The target was a bacterial DNA-binding transcriptional regulator of the GntR family, with the sequence: MTATKSTATKSSMSAEVADKIRDAIINAAFDFGEALSEENLAAAFDVSRTPIREALNLLQLEGLVNIVPKSGTYVFTPSLEDIIELCEYRACLELQAAELSAMRNPLNLAAALERLLGQMEQAVHDGDIRIYGQLDTQYHLAFLENAGNRYLMQGYRMIMGRVATLRTQLALHAKNEPKRSMHDHAMMIQLIRENKISRLKTVLWTHIMRTSDNFMQAFQDNPIKPLTQKEVVRRKLQQGGAL

The starting design was a 66-residue minibinder: SRRERIKFELRYLFYDAFDAWREHRDDGDDAGADDMTRIAERIADVYERHFGPDRQIEYGRSIIRS

Predicted starting complex, target first:
Amino acid sequence: MTATKSTATKSSMSAEVADKIRDAIINAAFDFGEALSEENLAAAFDVSRTPIREALNLLQLEGLVNIVPKSGTYVFTPSLEDIIELCEYRACLELQAAELSAMRNPLNLAAALERLLGQMEQAVHDGDIRIYGQLDTQYHLAFLENAGNRYLMQGYRMIMGRVATLRTQLALHAKNEPKRSMHDHAMMIQLIRENKISRLKTVLWTHIMRTSDNFMQAFQDNPIKPLTQKEVVRRKLQQGGAL
Amino acid sequence: SRRERIKFELRYLFYDAFDAWREHRDDGDDAGADDMTRIAERIADVYERHFGPDRQIEYGRSIIRS
Repeated sequence: MTATKSTATKSSMSAEVADKIRDAIINAAFDFGEALSEENLAAAFDVSRTPIREALNLLQLEGLVNIVPKSGTYVFTPSLEDIIELCEYRACLELQAAELSAMRNPLNLAAALERLLGQMEQAVHDGDIRIYGQLDTQYHLAFLENAGNRYLMQGYRMIMGRVATLRTQLALHAKNEPKRSMHDHAMMIQLIRENKISRLKTVLWTHIMRTSDNFMQAFQDNPIKPLTQKEVVRRKLQQGGAL
Repeated sequence: SRRERIKFELRYLFYDAFDAWREHRDDGDDAGADDMTRIAERIADVYERHFGPDRQIEYGRSIIRS
């Protein structure tokens, strides 16, 4: 069955455009600091510039882009401090969500995580780093989805895009995380089924801390550099722009 | 740099000692848990001396000590 979008409003279209740009950023279709052309995006989505601007404003509120007056719109560029602080906040939210979800919805949580574990095993087998990262994001999100606290979810949503982008962009430079991560993921499911919530939190805590340190180490080994003036000019010439 | 690498290796060793401590306690192996406690504390002390206090290491220490 094919659904038509002929009745969509600008507001609905802006949300859809934002979702697709967010997914593109998270999946590393754009580099950190890359300029986003409103004209090219409008052409790619076959819409006017208005829903594009509205979408970019939404993404700026999420910290995924920076709209710089008289210069343009750019994919966010994390600092080392951003990585540290995002991972600290992520741990605060996820540890509490893991406790609440295991107390309130253990069966739904365990079932969701077991499905994701199976898909993650296949992604590891296939060597598909991007699919593994998407599934890892969903694995951790399942704690929030089952915690029964909409404000905890809202807080997590404000940082989850940036955390997911770090996961994708830094995955190729990180330590071999899949083997230990898969062990941790399997162990957490078992602990949920056994109602061992305190132990679940200790496994999750070291799991998140290792991921955080892997991001920091990958960032320091391969620092994100702002585009040089030459690179900015080159990109403008390739896009048909003027100096 | 070698200093930054040592910093991260000490953090990874702390997490490994923490996980081993938990596993020994889960198995009822008090002697093994005590050994891992001493190792984790030594790593934390060395880290703090050379790199200053770290909130995550102190959090892990508080869990082991409880």

The site was a helical surface where Trp205 and Met209 lay among polar and charged residues, including Arg199, Thr202, Arg210 and Asp213. Binder helix 1 ran along it, while helix 3 contributed Gln56 and Tyr59 beside Trp205. Below, residues numbered up to 66 belong to the binder and all higher numbers to the target. All structures and binding effects were computed and would need testing by experiment.

The first mutant changed Arg11 to Asp, Arg22 to Lys and Gln56 to Tyr. Arg11 had formed a salt bridge with Asp213, Arg22 had touched Val203, and Gln56 had hydrogen-bonded to Trp205. The mutant scored far below the starting design and could not be placed reliably on the target. Repulsion between Asp11 and Asp213 may have contributed.

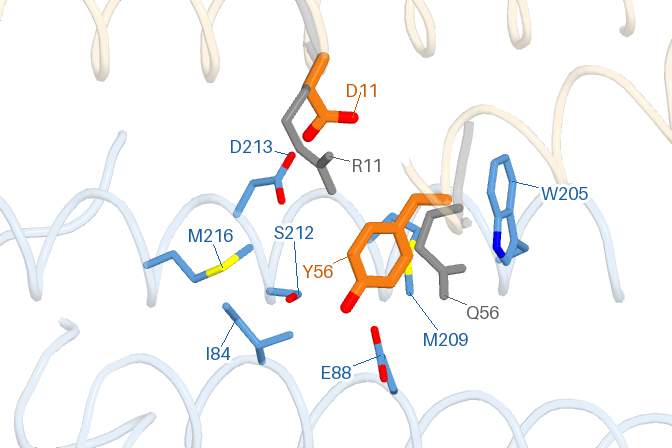
Gln56 to Tyr and Arg11 to Asp near Trp205 and Asp213, with old side chains gray, new ones orange and target residues blue. The close-ups each come from a single predicted structure, whose polar contacts are dashed; the discussion ignores those that don't recur across predictions.

Arg5 to Tyr, Asp16 to Pro and Arg22 to Ser altered residues that had grazed Asp221, paired with Arg180 and Arg210, and touched Val203, respectively. Predicted binding weakened greatly, with no dependable pose. Proline removed a complementary charge and probably disturbed helix 1.

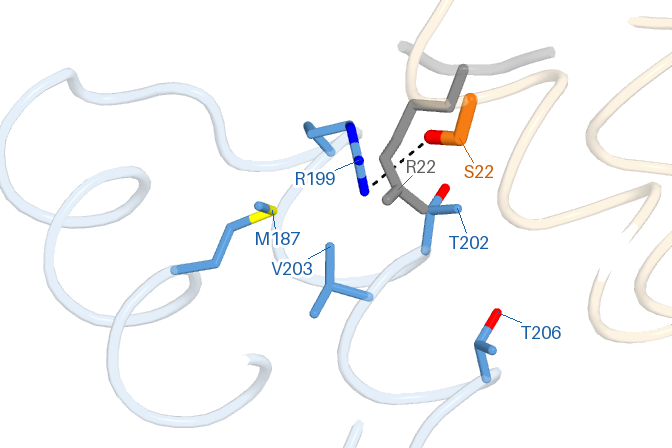
Arg22 to Ser near target Thr202 and Val203.

Tyr15 to Met was combined with Asp16 to Tyr and Gly60 to Trp. Tyr15 had lain against Trp205, Met209 and Arg210 and hydrogen-bonded to Asp213, beside the Asp16 salt bridges; Gly60 had scarcely reached Trp205. The modelled interface deteriorated severely and became uncertain, perhaps through loss of the central ring and its neighbouring charge.

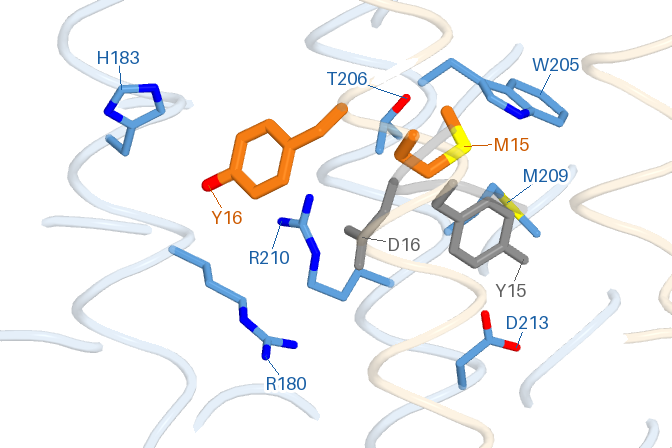
Tyr15 to Met and Asp16 to Tyr near target Arg180, Trp205 and Arg210.

Next came Glu4 to Arg, Asp19 to Asn and Gln56 to His. Glu4 had grazed Gln220, Asp19 had engaged Thr206 and Arg210, and Gln56 had contacted Trp205 and Met209. This mutant was predicted to bind much more tightly and became the current lead. Arg4 paired with Asp221. Asn19 gave up the Arg210 salt bridge but kept Thr206 and hydrogen-bonded to the Val203 backbone, as an amide donor can. His56 hydrogen-bonded to Glu88 while resting against Trp205 and Met209, and the unchanged Arg22 gained Ser198 and Thr202. Better polar matching probably helped, although no substitution could be credited alone.

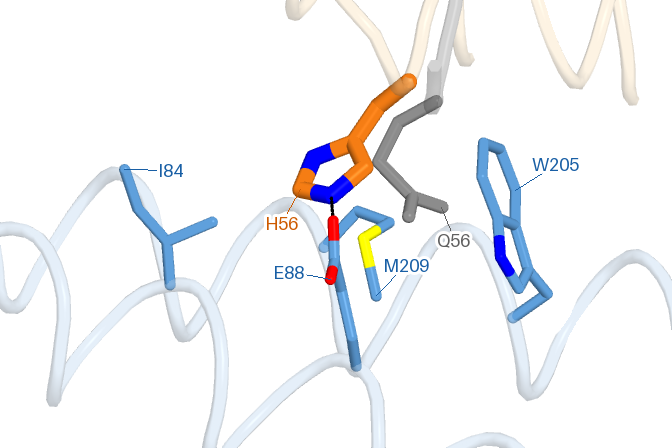
Gln56 to His near target Glu88, Trp205 and Met209.

On that background, Arg11 to Gln, Arg22 to Tyr and Arg55 to Glu replaced the respective partners of Asp213, Thr202 and Glu88. The combination was predicted to be strongly deleterious, and no reliable complex emerged. Removing or reversing positive charge opposite the target's carboxylates was a plausible cause.

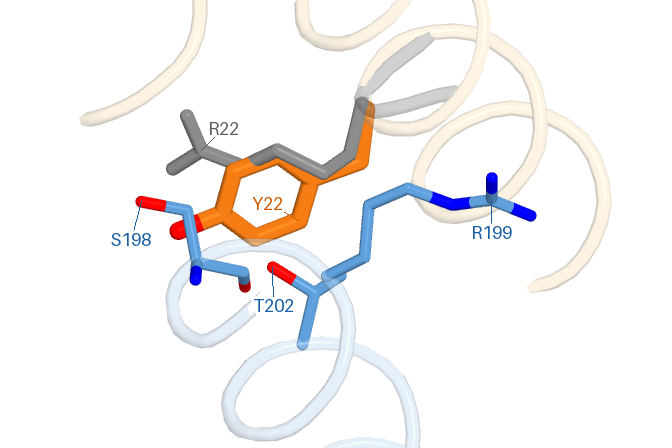
Arg22 to Tyr near target Ser198, Arg199 and Thr202.

Phe8 to Tyr was tested with Leu13 to Ala and Arg25 to Tyr. Phe8 had rested against Asp213, Met216 and Gln217, whereas the others had made no persistent contact. The mutant scored above the current lead and replaced it, carrying all three substitutions forward. Tyr8 kept the ring contacts and added a hydrogen bond to Gln220, while Ala13 and Tyr25 stayed off the interface. The hydroxyl was the likeliest contributor, though it was not tested separately.

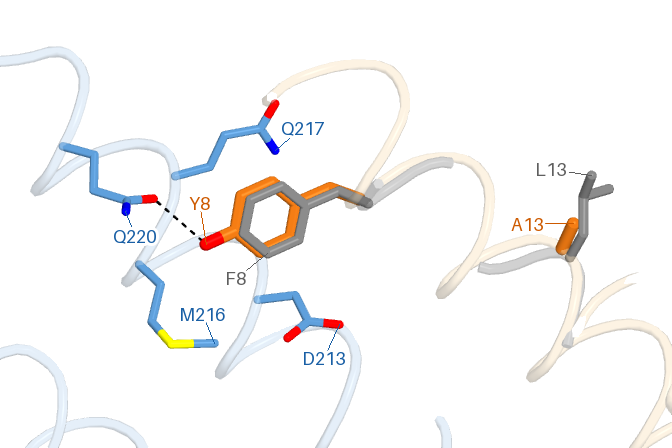
Phe8 to Tyr and Leu13 to Ala, with target Met216, Gln217 and Gln220.

Asp16 to Tyr, Asn19 to Gln and Arg22 to Val changed the residues bonded to Arg180 and Arg210, Val203 and Thr206, and Ser198 and Thr202, respectively. They were predicted to weaken binding greatly. The binder's position was unresolved, possibly because neighbouring polar anchors were disturbed together.

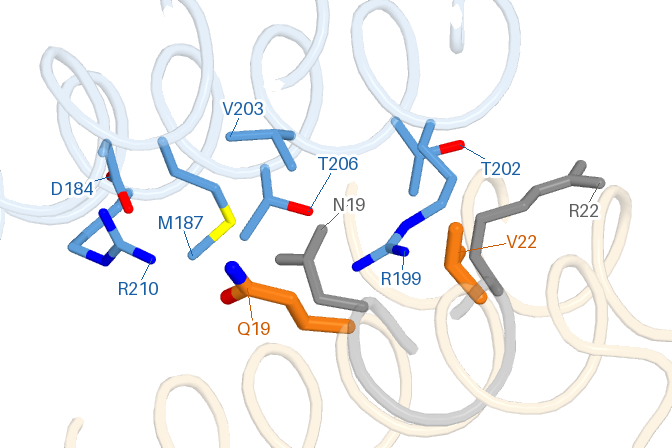
Asn19 to Gln and Arg22 to Val near target Thr202, Val203 and Thr206.

Another mutant carried Asp16 to Asn, Arg22 to Asn and Arg55 to Ser. Asp16 had paired with the target arginines, Arg22 had bonded to Ser198 and Thr202, and Arg55 had bridged Glu81 and Glu88. It scored far below the current lead and lacked a trustworthy pose, suggesting that neutral polar groups could not collectively replace these charged ones.

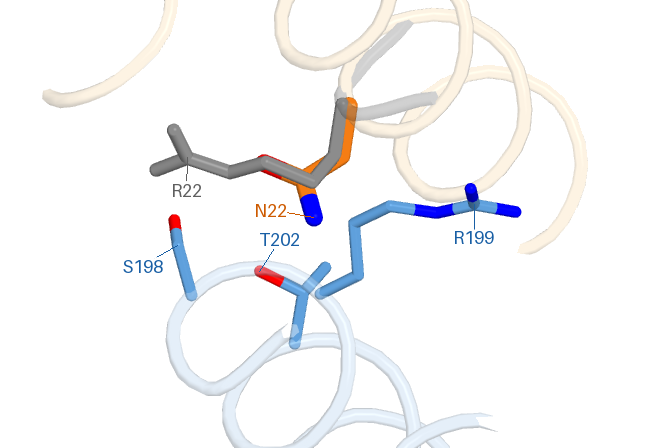
Arg22 to Asn near target Ser198, Arg199 and Thr202.

Arg4 to Met, Tyr12 to Leu and Arg22 to Gln followed. Arg4 had paired with Asp221, Tyr12 had hydrogen-bonded to Asn214 and Gln217, and Arg22 to Ser198 and Thr202. The modelled interface deteriorated markedly. Of those bonds, only the one to Thr202 survived, and Tyr8 also lost Gln220. The new side chains still touched the target, so packing alone appeared insufficient.

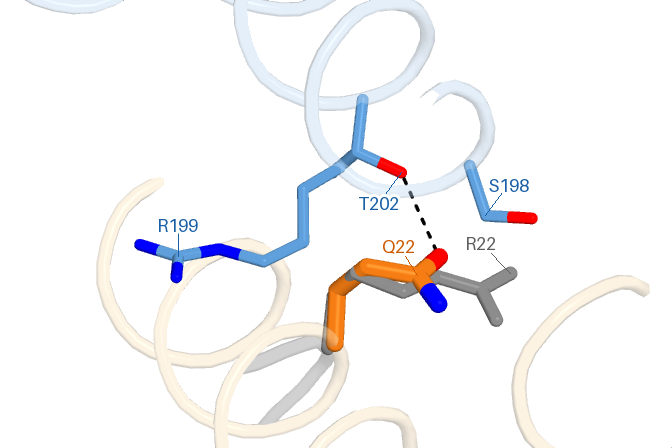
Arg22 to Gln near target Ser198, Arg199 and Thr202.

Arg4 to Glu and Tyr8 to Phe restored starting residues in place of the partners of Asp221 and Gln220, while Glu23 to Asp shortened a residue paired with Arg199. The mutant was predicted to bind much more weakly. The Asp221 salt bridge and Gln220 hydrogen bond disappeared, and Asp23 kept its salt bridge but not its packing. This supported the inferred value of Arg4 and Tyr8 without separating their effects.

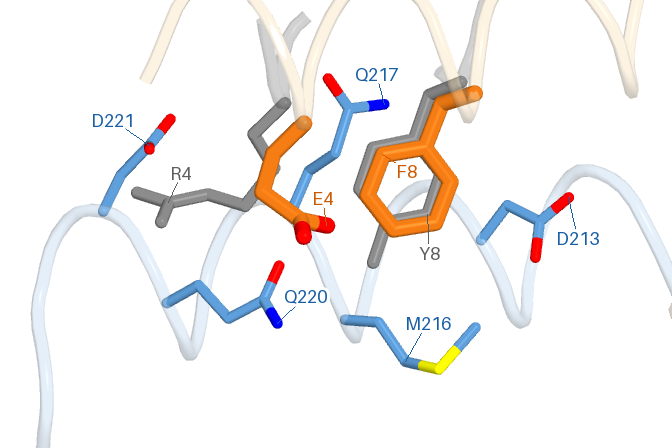
Tyr8 to Phe and Arg4 to Glu near target Gln220 and Asp221.

Arg11 to Tyr, Arg22 to Ala and Tyr59 to Phe involved residues contacting Asp213, the Thr202 region and Trp205, respectively. Together they were predicted to be highly deleterious, leaving the binding mode undefined. Losing the arginines' polar bonds seemed a likelier cause than the conservative change at position 59.

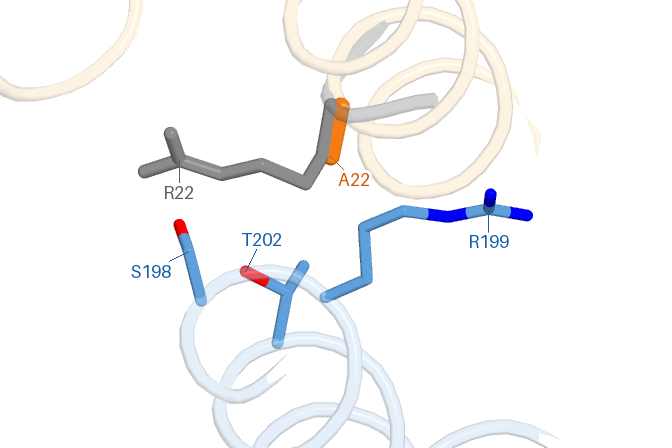
Arg22 to Ala near target Ser198, Arg199 and Thr202.

Arg11 to Lys, at the Asp213 salt bridge, was joined by Tyr12 to Ile and Arg22 to Ile, at the hydrogen bonds around Asn214 and Thr202. The result scored far below the current lead. Lys11 preserved the salt bridge, but the isoleucines offered only packing, and Tyr8 lost Met216 and Gln220. The missing hydrogen bonds probably mattered most.

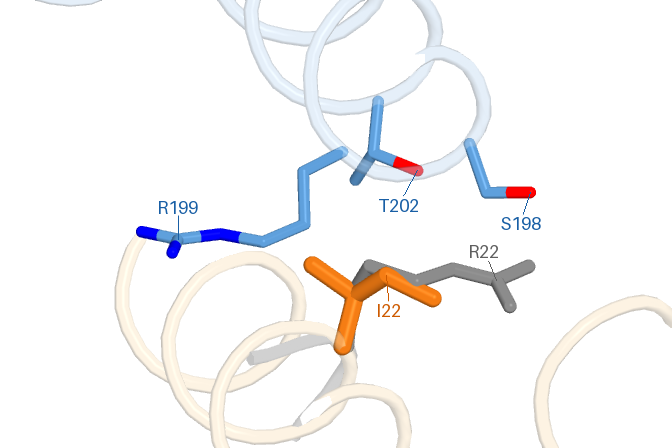
Arg22 to Ile near target Ser198, Arg199 and Thr202.

Tyr12 to Glu, Asp16 to Glu and Arg55 to Val replaced partners of Asn214 and Gln217, Arg180 and Arg210, and Glu81 and Glu88, respectively. These substitutions were predicted to weaken binding. Glu16 made no lasting contact despite its conserved charge, and Val55 only brushed Glu88. Glu12 took up a salt bridge with Arg180, which may have partly compensated.

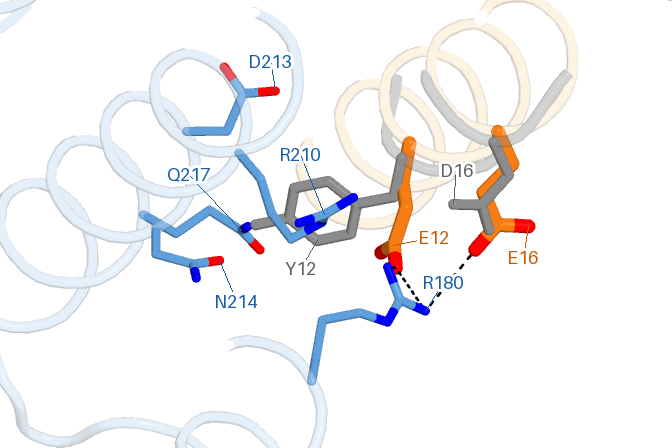
Tyr12 to Glu and Asp16 to Glu near target Arg180, Arg210 and Asn214.

Ser1 to Arg accompanied Tyr8 to Asn and Glu23 to Gln. Ser1 had grazed Asp221, Tyr8 had reached Met216 and Gln220, and Glu23 had paired with Arg199. The modelled interface deteriorated. Arg1 remained peripheral and Gln23 lost the salt bridge. Asn8 hydrogen-bonded to Gln217 and the Asp213 backbone, apparently too little to offset the lost ring and charge.

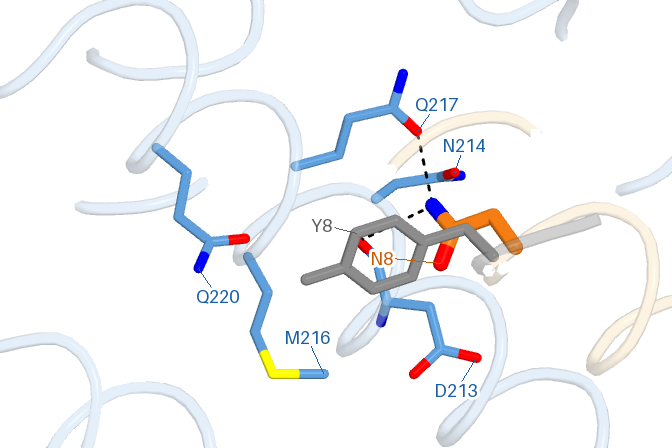
Tyr8 to Asn near target Asp213, Met216 and Gln217.

Tyr15 to Asn, Phe18 to Tyr and Tyr59 to Phe altered aromatic residues surrounding Trp205, the first two also touching Thr206. Predicted binding was far weaker, and the model found no convincing placement. Asparagine was probably too small to fill the space of Tyr15.

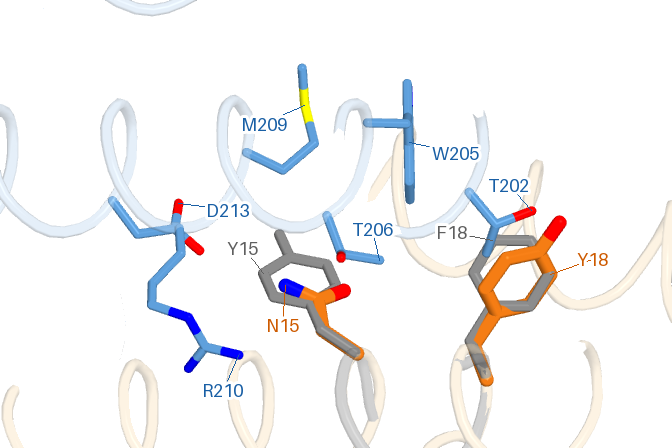
Tyr15 to Asn and Phe18 to Tyr near target Trp205 and Thr206.

Ser1 to Arg, at the edge near Asp221, was also combined with Tyr12 to Leu and Phe18 to Val. Tyr12 had bonded to Asn214 and Gln217, and Phe18 had covered Thr202, Trp205 and Thr206. This mutant scored far below the current lead. Arg1 held no contact, Leu12 touched Arg180 and Arg210 without hydrogen bonding, and Val18 hardly reached the surface. The aliphatic replacements seemed too short.

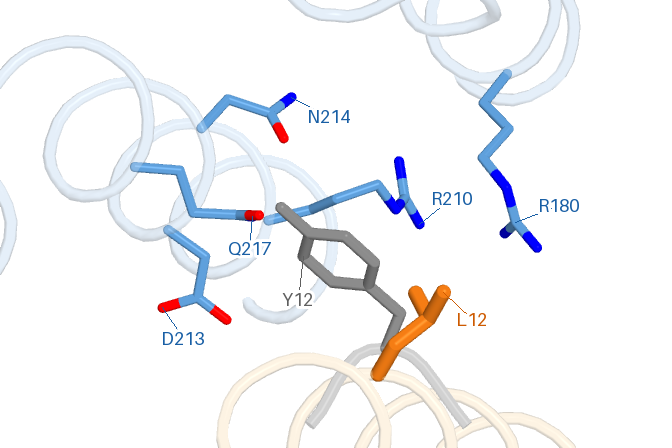
Tyr12 to Leu near target Arg180, Arg210 and Asn214.

Tyr8 to Trp, Arg22 to Ser and Glu23 to Tyr changed residues bonded to Gln220, to Ser198 and Thr202, and to Arg199, respectively. The modelled interface deteriorated sharply. Trp8 kept the ring contacts without the hydrogen bond, Ser22 reached only Thr202, and Tyr23 touched Arg199 with no charge to pair. Asn19 also lost Val203. Added aromatic bulk apparently could not replace specific polar contacts.

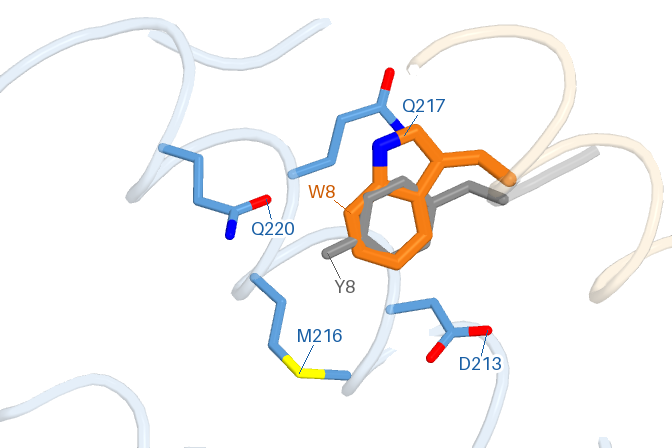
Tyr8 to Trp near target Met216, Gln217 and Gln220.

Arg11 to Met, Tyr15 to Lys and Tyr59 to Trp addressed the centre, where Arg11 and Tyr15 had bonded to Asp213 and both tyrosines had touched Trp205. The set was predicted to be strongly deleterious and gave no credible arrangement. A flexible, charged lysine probably suited the Trp205 and Met209 patch poorly.

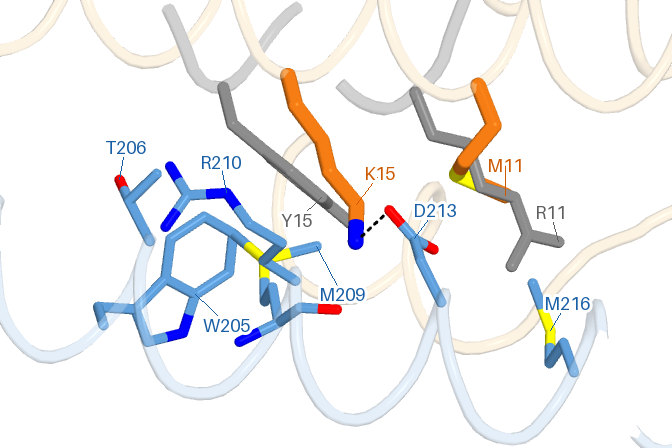
Tyr15 to Lys and Arg11 to Met near target Trp205, Met209 and Asp213.

The best design carried Glu4 to Arg, Phe8 to Tyr, Leu13 to Ala, Asp19 to Asn, Arg25 to Tyr and Gln56 to His. It had a confidently modelled interface and was predicted to bind much more tightly than the start: SRRRRIKYELRYAFYDAFNAWREHYDDGDDAGADDMTRIAERIADVYERHFGPDRHIEYGRSIIRS

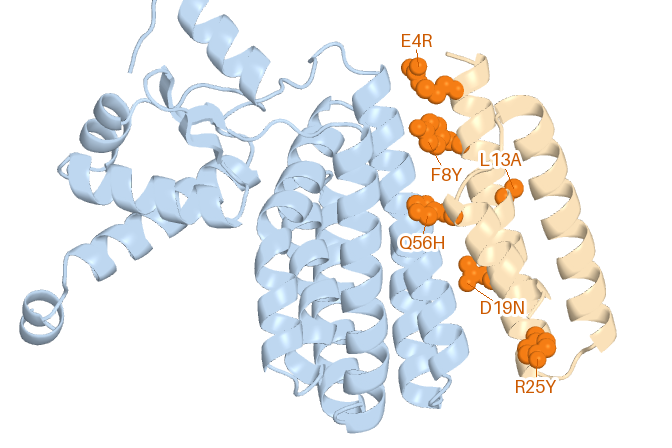
The final complex, with the target pale blue, the binder pale orange and substituted side chains as orange spheres.

Overall, the predictions favored an aromatic centre flanked by matched polar groups, although each position's role was inferred from combined substitutions. Binder Tyr15, Phe18, His56 and Tyr59 surrounded target Trp205, with His56 also bonding to Glu88. Tyrosines at 8 and 12 combined packing with hydrogen bonds to target amides, Asn19 suited Thr206 and the Val203 backbone, and the long Arg22 spanned Ser198 to Thr202. The favored charges were positive at 4, 11 and 55, facing Asp221, Asp213 and the Glu81 and Glu88 pair, and negative at Asp16 and Glu23, facing target arginines. The predictions argued against replacing Tyr15 or Arg22, trading interface rings for smaller side chains, neutralizing or reversing these charges, and placing proline in helix 1.